The site on this target, a methyltransferase type 11 domain-containing protein, posed a mixed chemical problem. A binder had to satisfy the backbone hydrogen bonds of an exposed strand, cover a cluster of phenylalanines and accommodate the charged side chains around them.

Target sequence: MNIYDIFMSPFEKSGLTKIRKNIIPQAFGDVLEIGYGTGVNFPYYNLSTVQHISALDTKTSPIKIKTGLPLEFFEGQAENLPFAPESFDTVVETLVFCSVKNLDKAINEVLRVLKPGGLFIFMDHVLPEEKSMATLFKATNTVWPKIASGCQLTREPHKLIEASGLIMEQSGTFGHDIFRWGIGRKA

Starting minibinder, 67 residues: DARERRRRLRLELRLRLRRVRRILGGNPNYKIDYALRNESDTDADTDTDTDPDDEDAYYVIRVRRPQ

In silico complex, binder last:
Amino acid sequence: MNIYDIFMSPFEKSGLTKIRKNIIPQAFGDVLEIGYGTGVNFPYYNLSTVQHISALDTKTSPIKIKTGLPLEFFEGQAENLPFAPESFDTVVETLVFCSVKNLDKAINEVLRVLKPGGLFIFMDHVLPEEKSMATLFKATNTVWPKIASGCQLTREPHKLIEASGLIMEQSGTFGHDIFRWGIGRKA
Amino acid sequence: DARERRRRLRLELRLRLRRVRRILGGNPNYKIDYALRNESDTDADTDTDTDPDDEDAYYVIRVRRPQ
Repeated sequence: MNIYDIFMSPFEKSGLTKIRKNIIPQAFGDVLEIGYGTGVNFPYYNLSTVQHISALDTKTSPIKIKTGLPLEFFEGQAENLPFAPESFDTVVETLVFCSVKNLDKAINEVLRVLKPGGLFIFMDHVLPEEKSMATLFKATNTVWPKIASGCQLTREPHKLIEASGLIMEQSGTFGHDIFRWGIGRKA
Repeated sequence: DARERRRRLRLELRLRLRRVRRILGGNPNYKIDYALRNESDTDADTDTDTDPDDEDAYYVIRVRRPQ
């Protein structure tokens, strides 16, 4: 467990776990998970609909593996995925795009490796829409990336994802709109 | 039985490795490693390898960057 997971633990047990229980089981077929970290999503995949899981992170840390999951581990970066185009039925990222080095490039890589008709399942913390909360987040962001593994409080990944050409089939928020999740389909 | 389980694990490993090579089609520089693991550490011989007869044994496949 890294320092980021320790700071997020209260949120993981309350609201974020409920979101994961809703959106992760919707993954199907050949799945890519970007930034699997400690494997927090692994328990929520539906083995009746998932054929394989490719789990990518910048480091392949030792983690306990639940029996029955068809996992392979890949070392790589979201901005330059080591995979051929149109390889996956589903791509999953949770709490990763808020801290990637180049968000636009990461989104383009997701679009590239997704098959036509494939799903992108995402969840990120974002700059809230409410003005006073947005001002607070902008002020806090001068320090937050230094103590939260590069996570940027002022990012709005959902807006770039929605503008990418994906067909948004589901979306929602949690925690005064500071967490947003969605499921988009590639045409 | 244990023999059939070992055969199934090796067949599954071959299929998994073939899939991994296919999805890496544009990046031949990546190194593919695999090892037999279990949550139990009981070995029946003198080396440190996982006992392939262990019911909990499974292959872990890791693909590393070419750094």

Every structure and outcome described here was predicted by a model, and none was measured. Target residues are marked as such, and all others belong to the binder.

## Round 1

R19A/I23Y/L24Q/Y30H altered the starting design's first helix and a nearby loop. Arg19 had formed salt bridges with target Asp30 and Glu72, and Ile23 had rested on target Phe74, Phe83 and Phe88. Leu24 had covered target Phe74 and Pro82, sharing the proline with Tyr30.

With these substitutions, predicted engagement was severely impaired. No reliable pose emerged, perhaps because charge pairing and nonpolar packing were disturbed together.

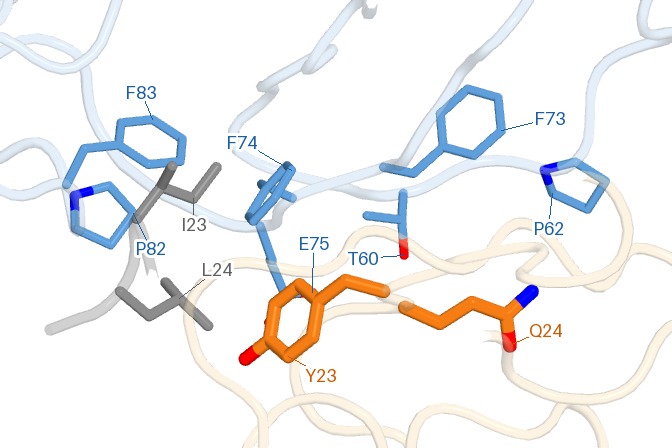
I23Y and L24Q overlaid on the earlier pose near target Phe74, Pro82 and Phe83, with old side chains gray, new ones orange and target residues blue. Throughout, dashed lines are the polar contacts of just the one model drawn; a bond that most other predictions lack is treated as absent in the text.

## Round 2

I23V/L24V/E39R/R65N shortened both aliphatic residues over the target's phenylalanine cluster. Glu39 had grazed target Ile65, while Arg65 had paired with target Glu75.

The predicted effect on binding was strongly unfavorable. The model could not place the binder with confidence. Two valines may have left the cluster poorly covered, though losing Arg65 could also have mattered.

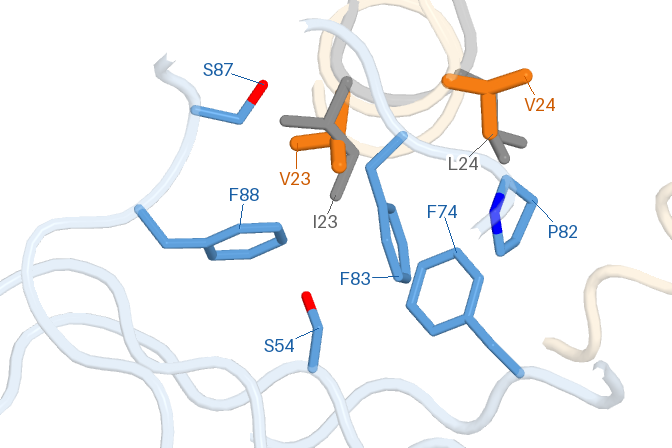
I23V and L24V beside target Phe74, Pro82, Phe83 and Phe88.

## Round 3

R19L/I23Y/N27D/R65K replaced two salt-bridging arginines, the isoleucine on the cluster, and Asn27, a loop residue without a steady partner.

Relative to the running best, the variant was predicted to bind far worse, and its placement was uncertain. Tyrosine may have been too bulky at position 23, but it was never tested alone.

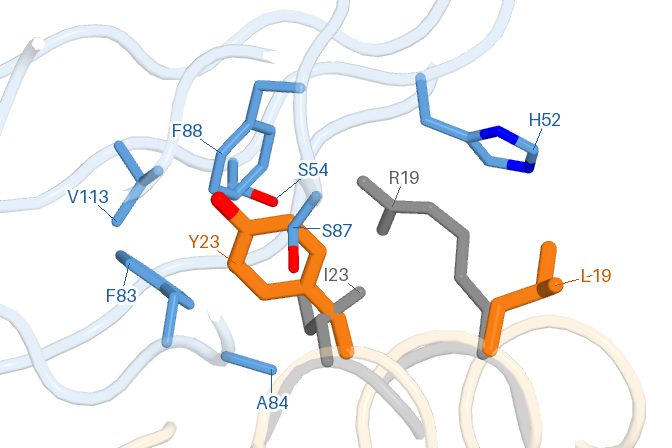
I23Y and R19L overlaid on the earlier pose near target His52, Phe83 and Phe88.

## Round 4

R19Q/I23V/Y30E/E39Y neutralized the partner of target Asp30 and Glu72, trimmed Ile23 and replaced the ring on target Pro82. Glu39 had made only a glancing contact.

This combination greatly worsened modelled binding and gave no dependable pose. A carboxylate was plausibly a poor substitute for an aromatic face against proline.

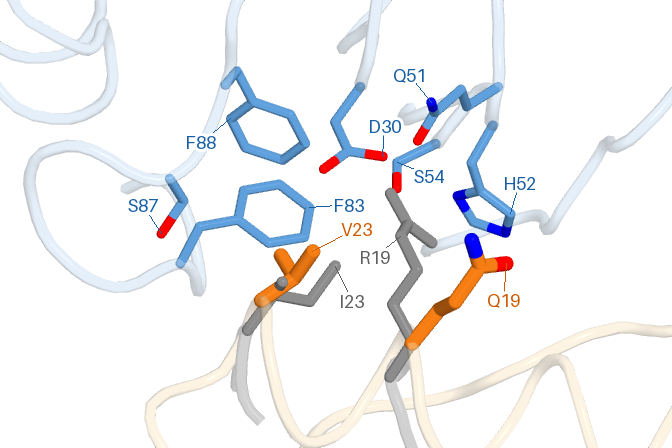
I23V and R19Q with target Asp30, His52, Phe83 and Phe88.

## Round 5

L24F/V63Q/R65Q enlarged the leucine on target Phe74 and Pro82 and removed Arg65's charge. Val63, in the binder's second strand, had also touched target Phe74 while making backbone hydrogen bonds with target Phe73 and Glu75.

Computed affinity fell far below that of the running best, and the binding geometry was unresolved. Glutamine can make the same backbone bonds as valine, so its polar side chain was the likelier difficulty at position 63.

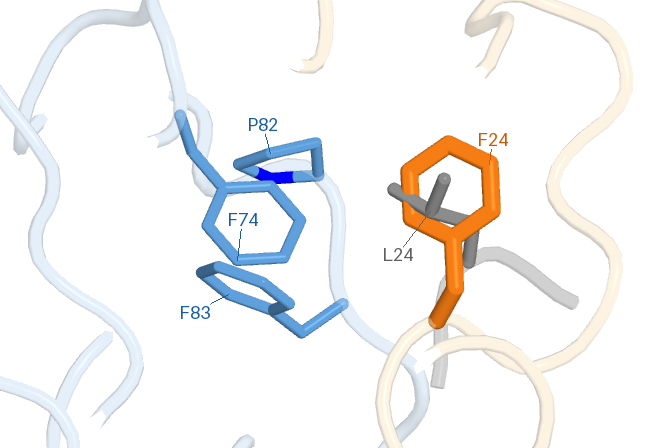
L24F beside target Phe74, Pro82 and Phe83.

## Round 6

In V20A/N27I/Y30E/R62L, the helix residue Val20 had lain against target Glu72 and Phe74, Tyr30 against target Pro82, and Arg62 against target Phe73. Asn27 had been free.

Once the binder took on these changes, its expected engagement was greatly weakened. No clear pose formed. Alanine may have left a gap over target Phe74, compounding the loss of the tyrosine ring.

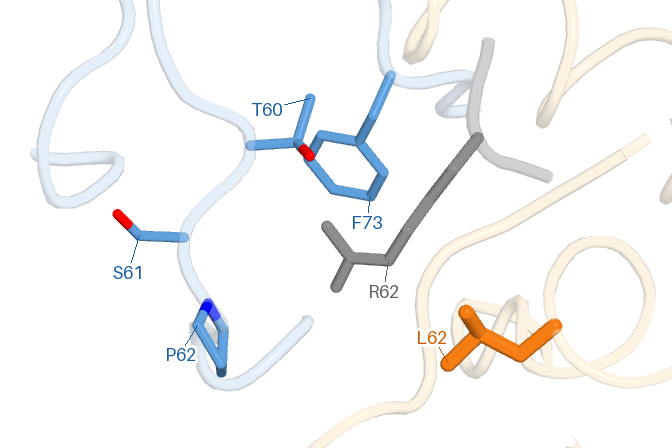
R62L overlaid on the earlier pose near target Pro62 and Phe73.

## Round 7

I23M/Y30K/Y58L/R65H changed the contacts with the target's phenylalanine cluster, Pro82 and Glu75, along with Tyr58, a strand residue lying on target Ile65.

The computed effect was heavily unfavorable. Without a trustworthy pose the cause stayed open, although flexible methionine might have filled the cluster less snugly than branched isoleucine.

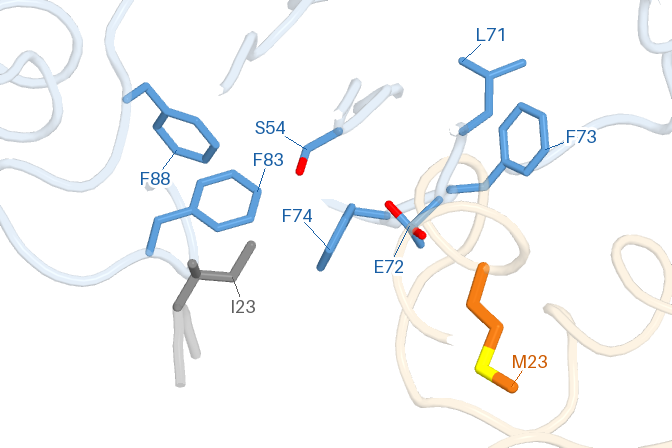
I23M overlaid on the earlier pose among target Phe74, Phe83 and Phe88.

## Round 8

N27M/I61Y/R62M/R64Y fell mostly on the second strand. Ile61 had touched target Glu72 and bonded to the backbone of target Phe73, on which Arg62 leaned. Arg64 had brushed target Glu75.

The variant was predicted to bind much less well than the running best. The binder shifted, with Met62 and Tyr64 taking over the backbone bonds of positions 61 and 63. Met27 reached target Pro82 and Phe83, but Ile23 lost target Phe74. The slipped strand pairing probably cost more than the added packing returned.

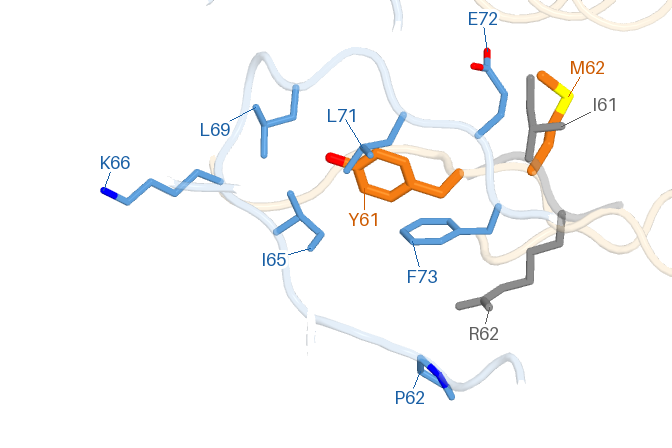
I61Y and R62M with target Ile65, Glu72 and Phe73.

## Round 9

N27M/I61V/V63N/R65Y changed both residues paired with the backbone of target Phe73, as well as the free Asn27 and the arginine on target Glu75.

The set sharply reduced predicted binding, leaving no convincing pose. Asparagine is more polar than valine and less suited to strands, which may have contributed. The starting design remained the running best.

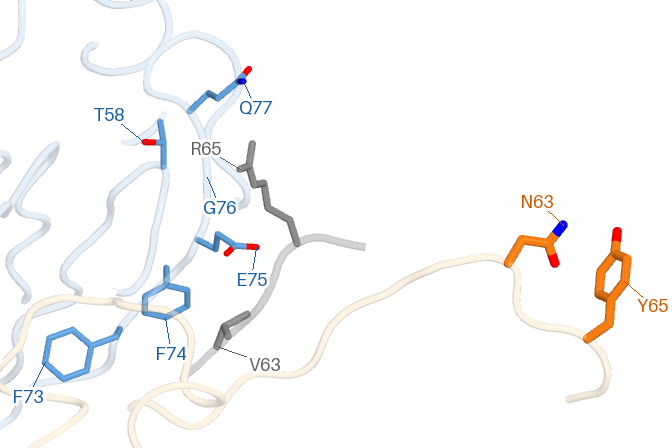
R65Y and V63N overlaid on the earlier pose near target Thr58, Phe74 and Glu75.

## Round 10

R19H/A44L/Y58F returned to Arg19, which besides its salt bridges had touched target His52 and hydrogen-bonded to target Ser54. Ala44 had lacked a steady contact, and Tyr58 had lain on target Ile65.

Predicted affinity rose, and this variant became the running best. His19 sat against target Asp30 and His52, Phe58 only grazed target Thr67, and Leu44 stayed free. In the loop, Glu39 reached target Lys64, while Ser40 gained a backbone bond with target Ile65 and contact with target Phe73. That loop engagement may have outweighed the lost salt bridges, though no single substitution could be credited.

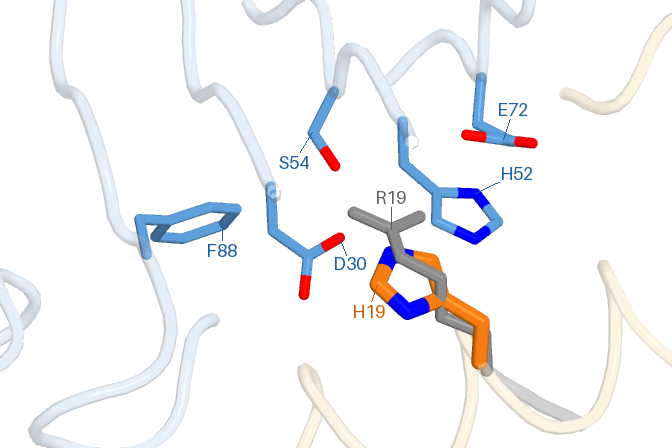
R19H with target Asp30, His52, Ser54 and Glu72.

## Round 11

R3A/D47P/E55P/R62V acted largely outside the interface. Only Arg62 had touched the target, by now just lightly at its Phe73.

With these substitutions, predicted engagement was enhanced, and all four were carried forward. Val62 kept the light touch, while Thr42 lost its contacts with target Ile63. The contacts did not explain the gain, though the prolines may have stiffened the loop.

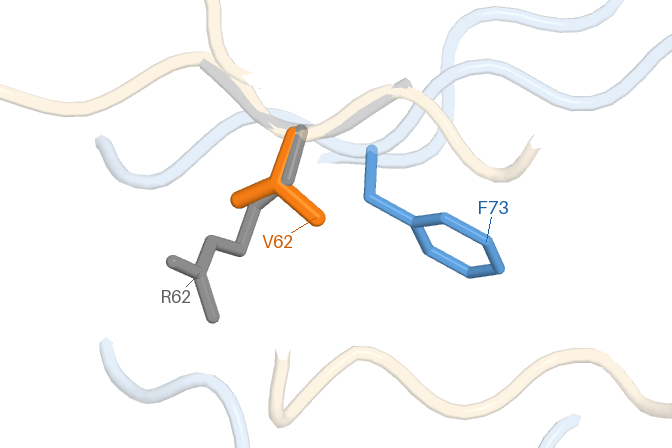
R62V beside target Phe73.

## Round 12

In R16M/R22K/I23V/D56P, Arg16 had paired with target Glu72 and bonded to the backbone of target Leu71. Arg22 had skimmed target Ala84, Ile23 had filled the cluster, and Asp56 had paired with target Lys66.

The modelled effect on binding was strongly unfavorable, and the pose moved. Met16 lay on target His52, Pro70 and Glu72, but both salt bridges vanished and Val23 no longer reached target Phe74. Any of these losses could have contributed.

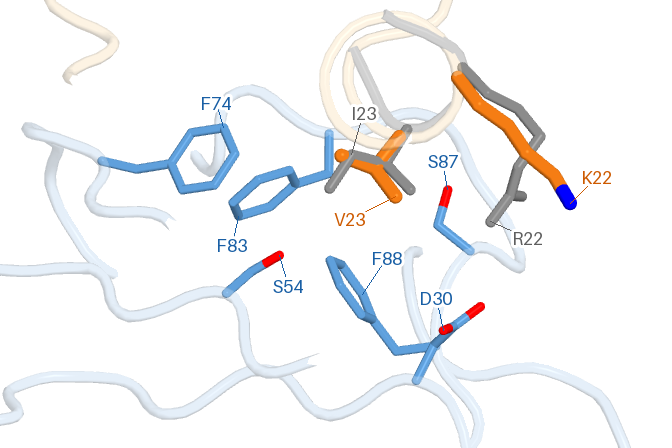
I23V and R22K near target Phe74, Phe83, Ser87 and Phe88.

## Round 13

I23Y/S40V/V62W/V63W introduced three large rings. Ile23 and Val63 had shared target Phe74, Val62 had grazed target Phe73, and Ser40 had held the loop against target Ile65.

Compared with the running best, binding was predicted to be far weaker. No credible pose was found, possibly because the rings crowded the space where helix and strand met the target.

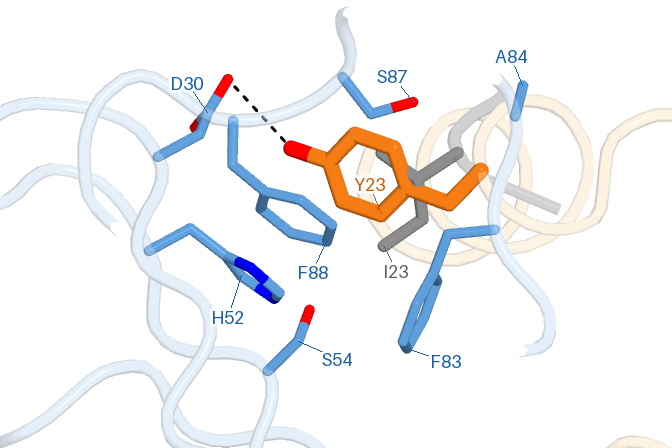
I23Y near target Phe83, Ala84, Ser87 and Phe88.

## Round 14

H19T/N27W/T42W replaced the histidine on target Asp30 and His52, and Asn27, now just touching target Pro82. Thr42 had contacted target Thr60 and Phe73 and bonded to the backbone of target Ser61.

Together they greatly worsened computed binding. Trp27 covered target Asn80 through Pro82, and Trp42 spread onto target Tyr36, Pro62 and their neighbors. However, the bond to target Ser61 disappeared, Thr19 missed target Asp30, and Ser40 left target Phe73. Broader contact apparently did not compensate.

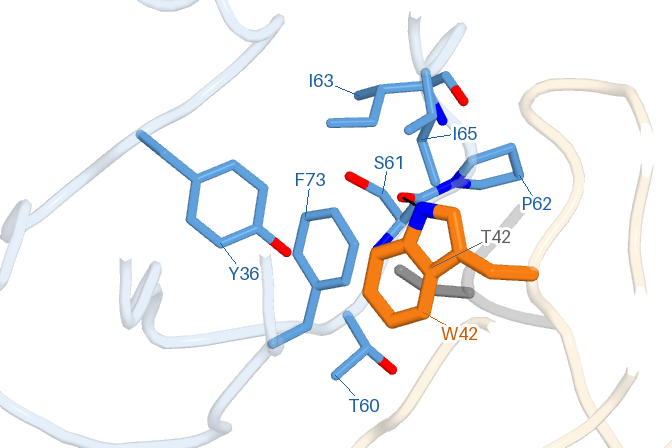
T42W among target Tyr36, Thr60, Ser61, Pro62 and Phe73.

## Round 15

L24Q/Y30F/I61F changed Leu24 on target Phe74 and Pro82, Tyr30 on the same proline, and Ile61 beside target Glu72.

Expected affinity dropped steeply from the running best. Both phenylalanines kept their predecessors' contacts, while Gln24 stayed on target Phe74 and hydrogen-bonded to the backbone of target Pro82. The contacts explained little, but burying an amide on a nonpolar patch may have been costly.

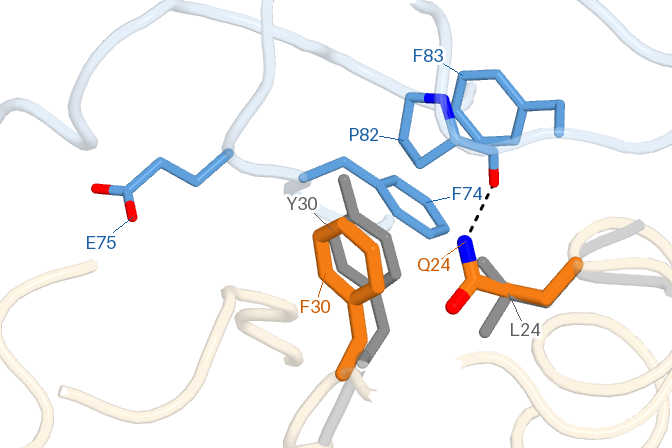
L24Q and Y30F with target Phe74, Pro82 and Phe83.

## Round 16

H19S/V62F/R64H removed the ring against target Asp30 and His52, enlarged the valine near target Phe73, and replaced the arginine resting on target Glu75.

After these changes, modelled engagement was badly impaired. Phe62 met target Phe73 and Glu75 and His64 kept its contact, but Ser19 had no steady partner. Serine was probably too short, and less positive charge near target Glu75 may also have hurt.

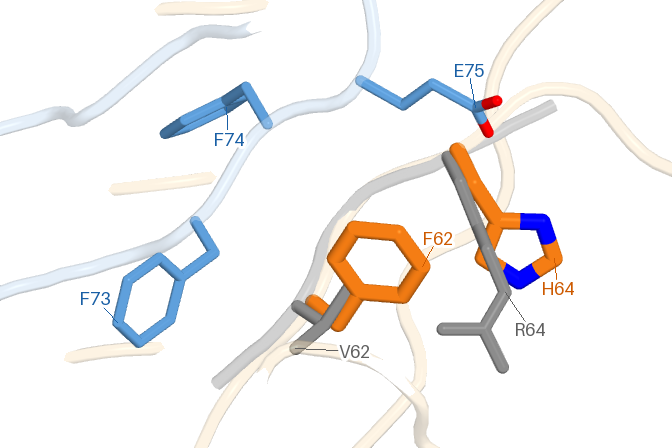
V62F and R64H along target Phe73, Phe74 and Glu75.

## Round 17

R22Y/L24I/D56S altered Arg22 at the edge of target Ala84, Leu24 on target Phe74 and Pro82, and the aspartate paired with target Lys66.

The predicted effect was unfavorable. Tyr22 and Ser56 made no lasting contacts, Ile24 only skimmed its patch, and His19 lost target Asp30. Looser packing and the missing salt bridge were both plausible causes.

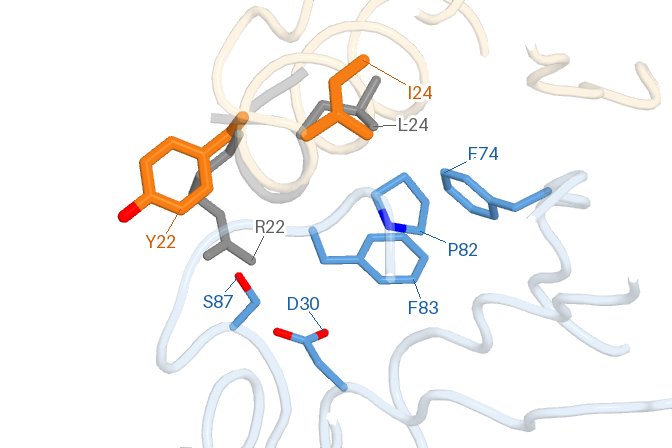
L24I and R22Y near target Asp30, Phe74, Pro82 and Phe83.

## Round 18

H19F/Y30I/V62F exchanged the histidine on target Asp30 and His52, the tyrosine on target Pro82, and the valine near target Phe73.

Relative to the running best, it was predicted to bind worse. Phe19 kept both neighbors and Phe62 settled on target Phe73, but Ile30 lost the proline, and Ser40 and Thr42 each lost some hold. Those losses, or a nonpolar ring beside target Asp30, may have been responsible.

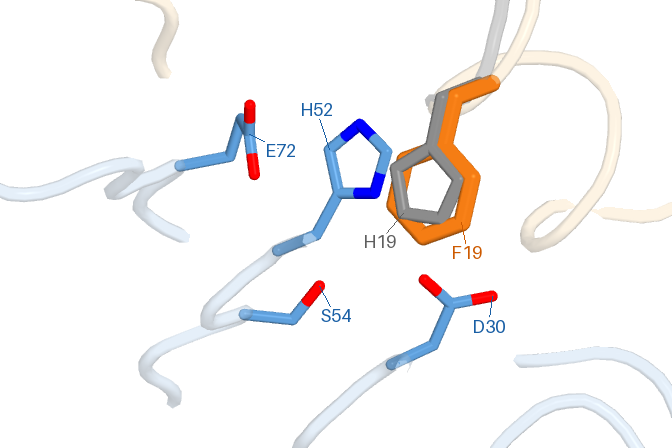
H19F with target Asp30, His52, Ser54 and Glu72.

## The final design and what the target wants

The overall best came from round 11 and carried R3A/R19H/A44L/D47P/E55P/Y58F/R62V. It was predicted to bind far better than the start, with a confidently modelled interface.

Final sequence: DAAERRRRLRLELRLRLRHVRRILGGNPNYKIDYALRNESDTDLDTPTDTDPDDPDAFYVIVVRRPQ

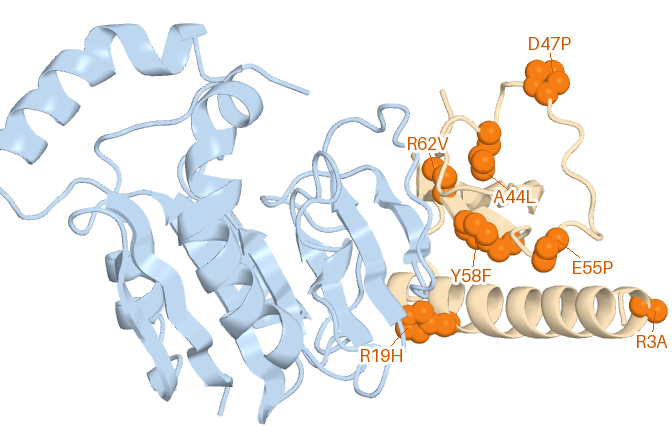
The final complex, with the target pale blue, the binder pale orange and side chains that differ from the start as orange spheres.

The predictions favored medium-sized aliphatic side chains around target Phe74, supplied by Val20, Ile23, Leu24 and Val63. Ile61 and Val63 paired with the target's strand backbone, and a ring at position 30 covered target Pro82.

Around that core, they favored Arg16 against target Glu72, His19 against target Asp30 and His52, and acidic Glu39 and Asp56 facing target Lys64 and Lys66. Small polar residues, Ser40 and Thr42, tied the loop to the target's backbone.

Because substitutions always came in groups, each preference remained an inference. On that evidence, the predictions argued against shrinking the core residues, making them polar or bulky, shifting the strand pairing, or trading the loop's hydrogen bonds for large aromatic contacts.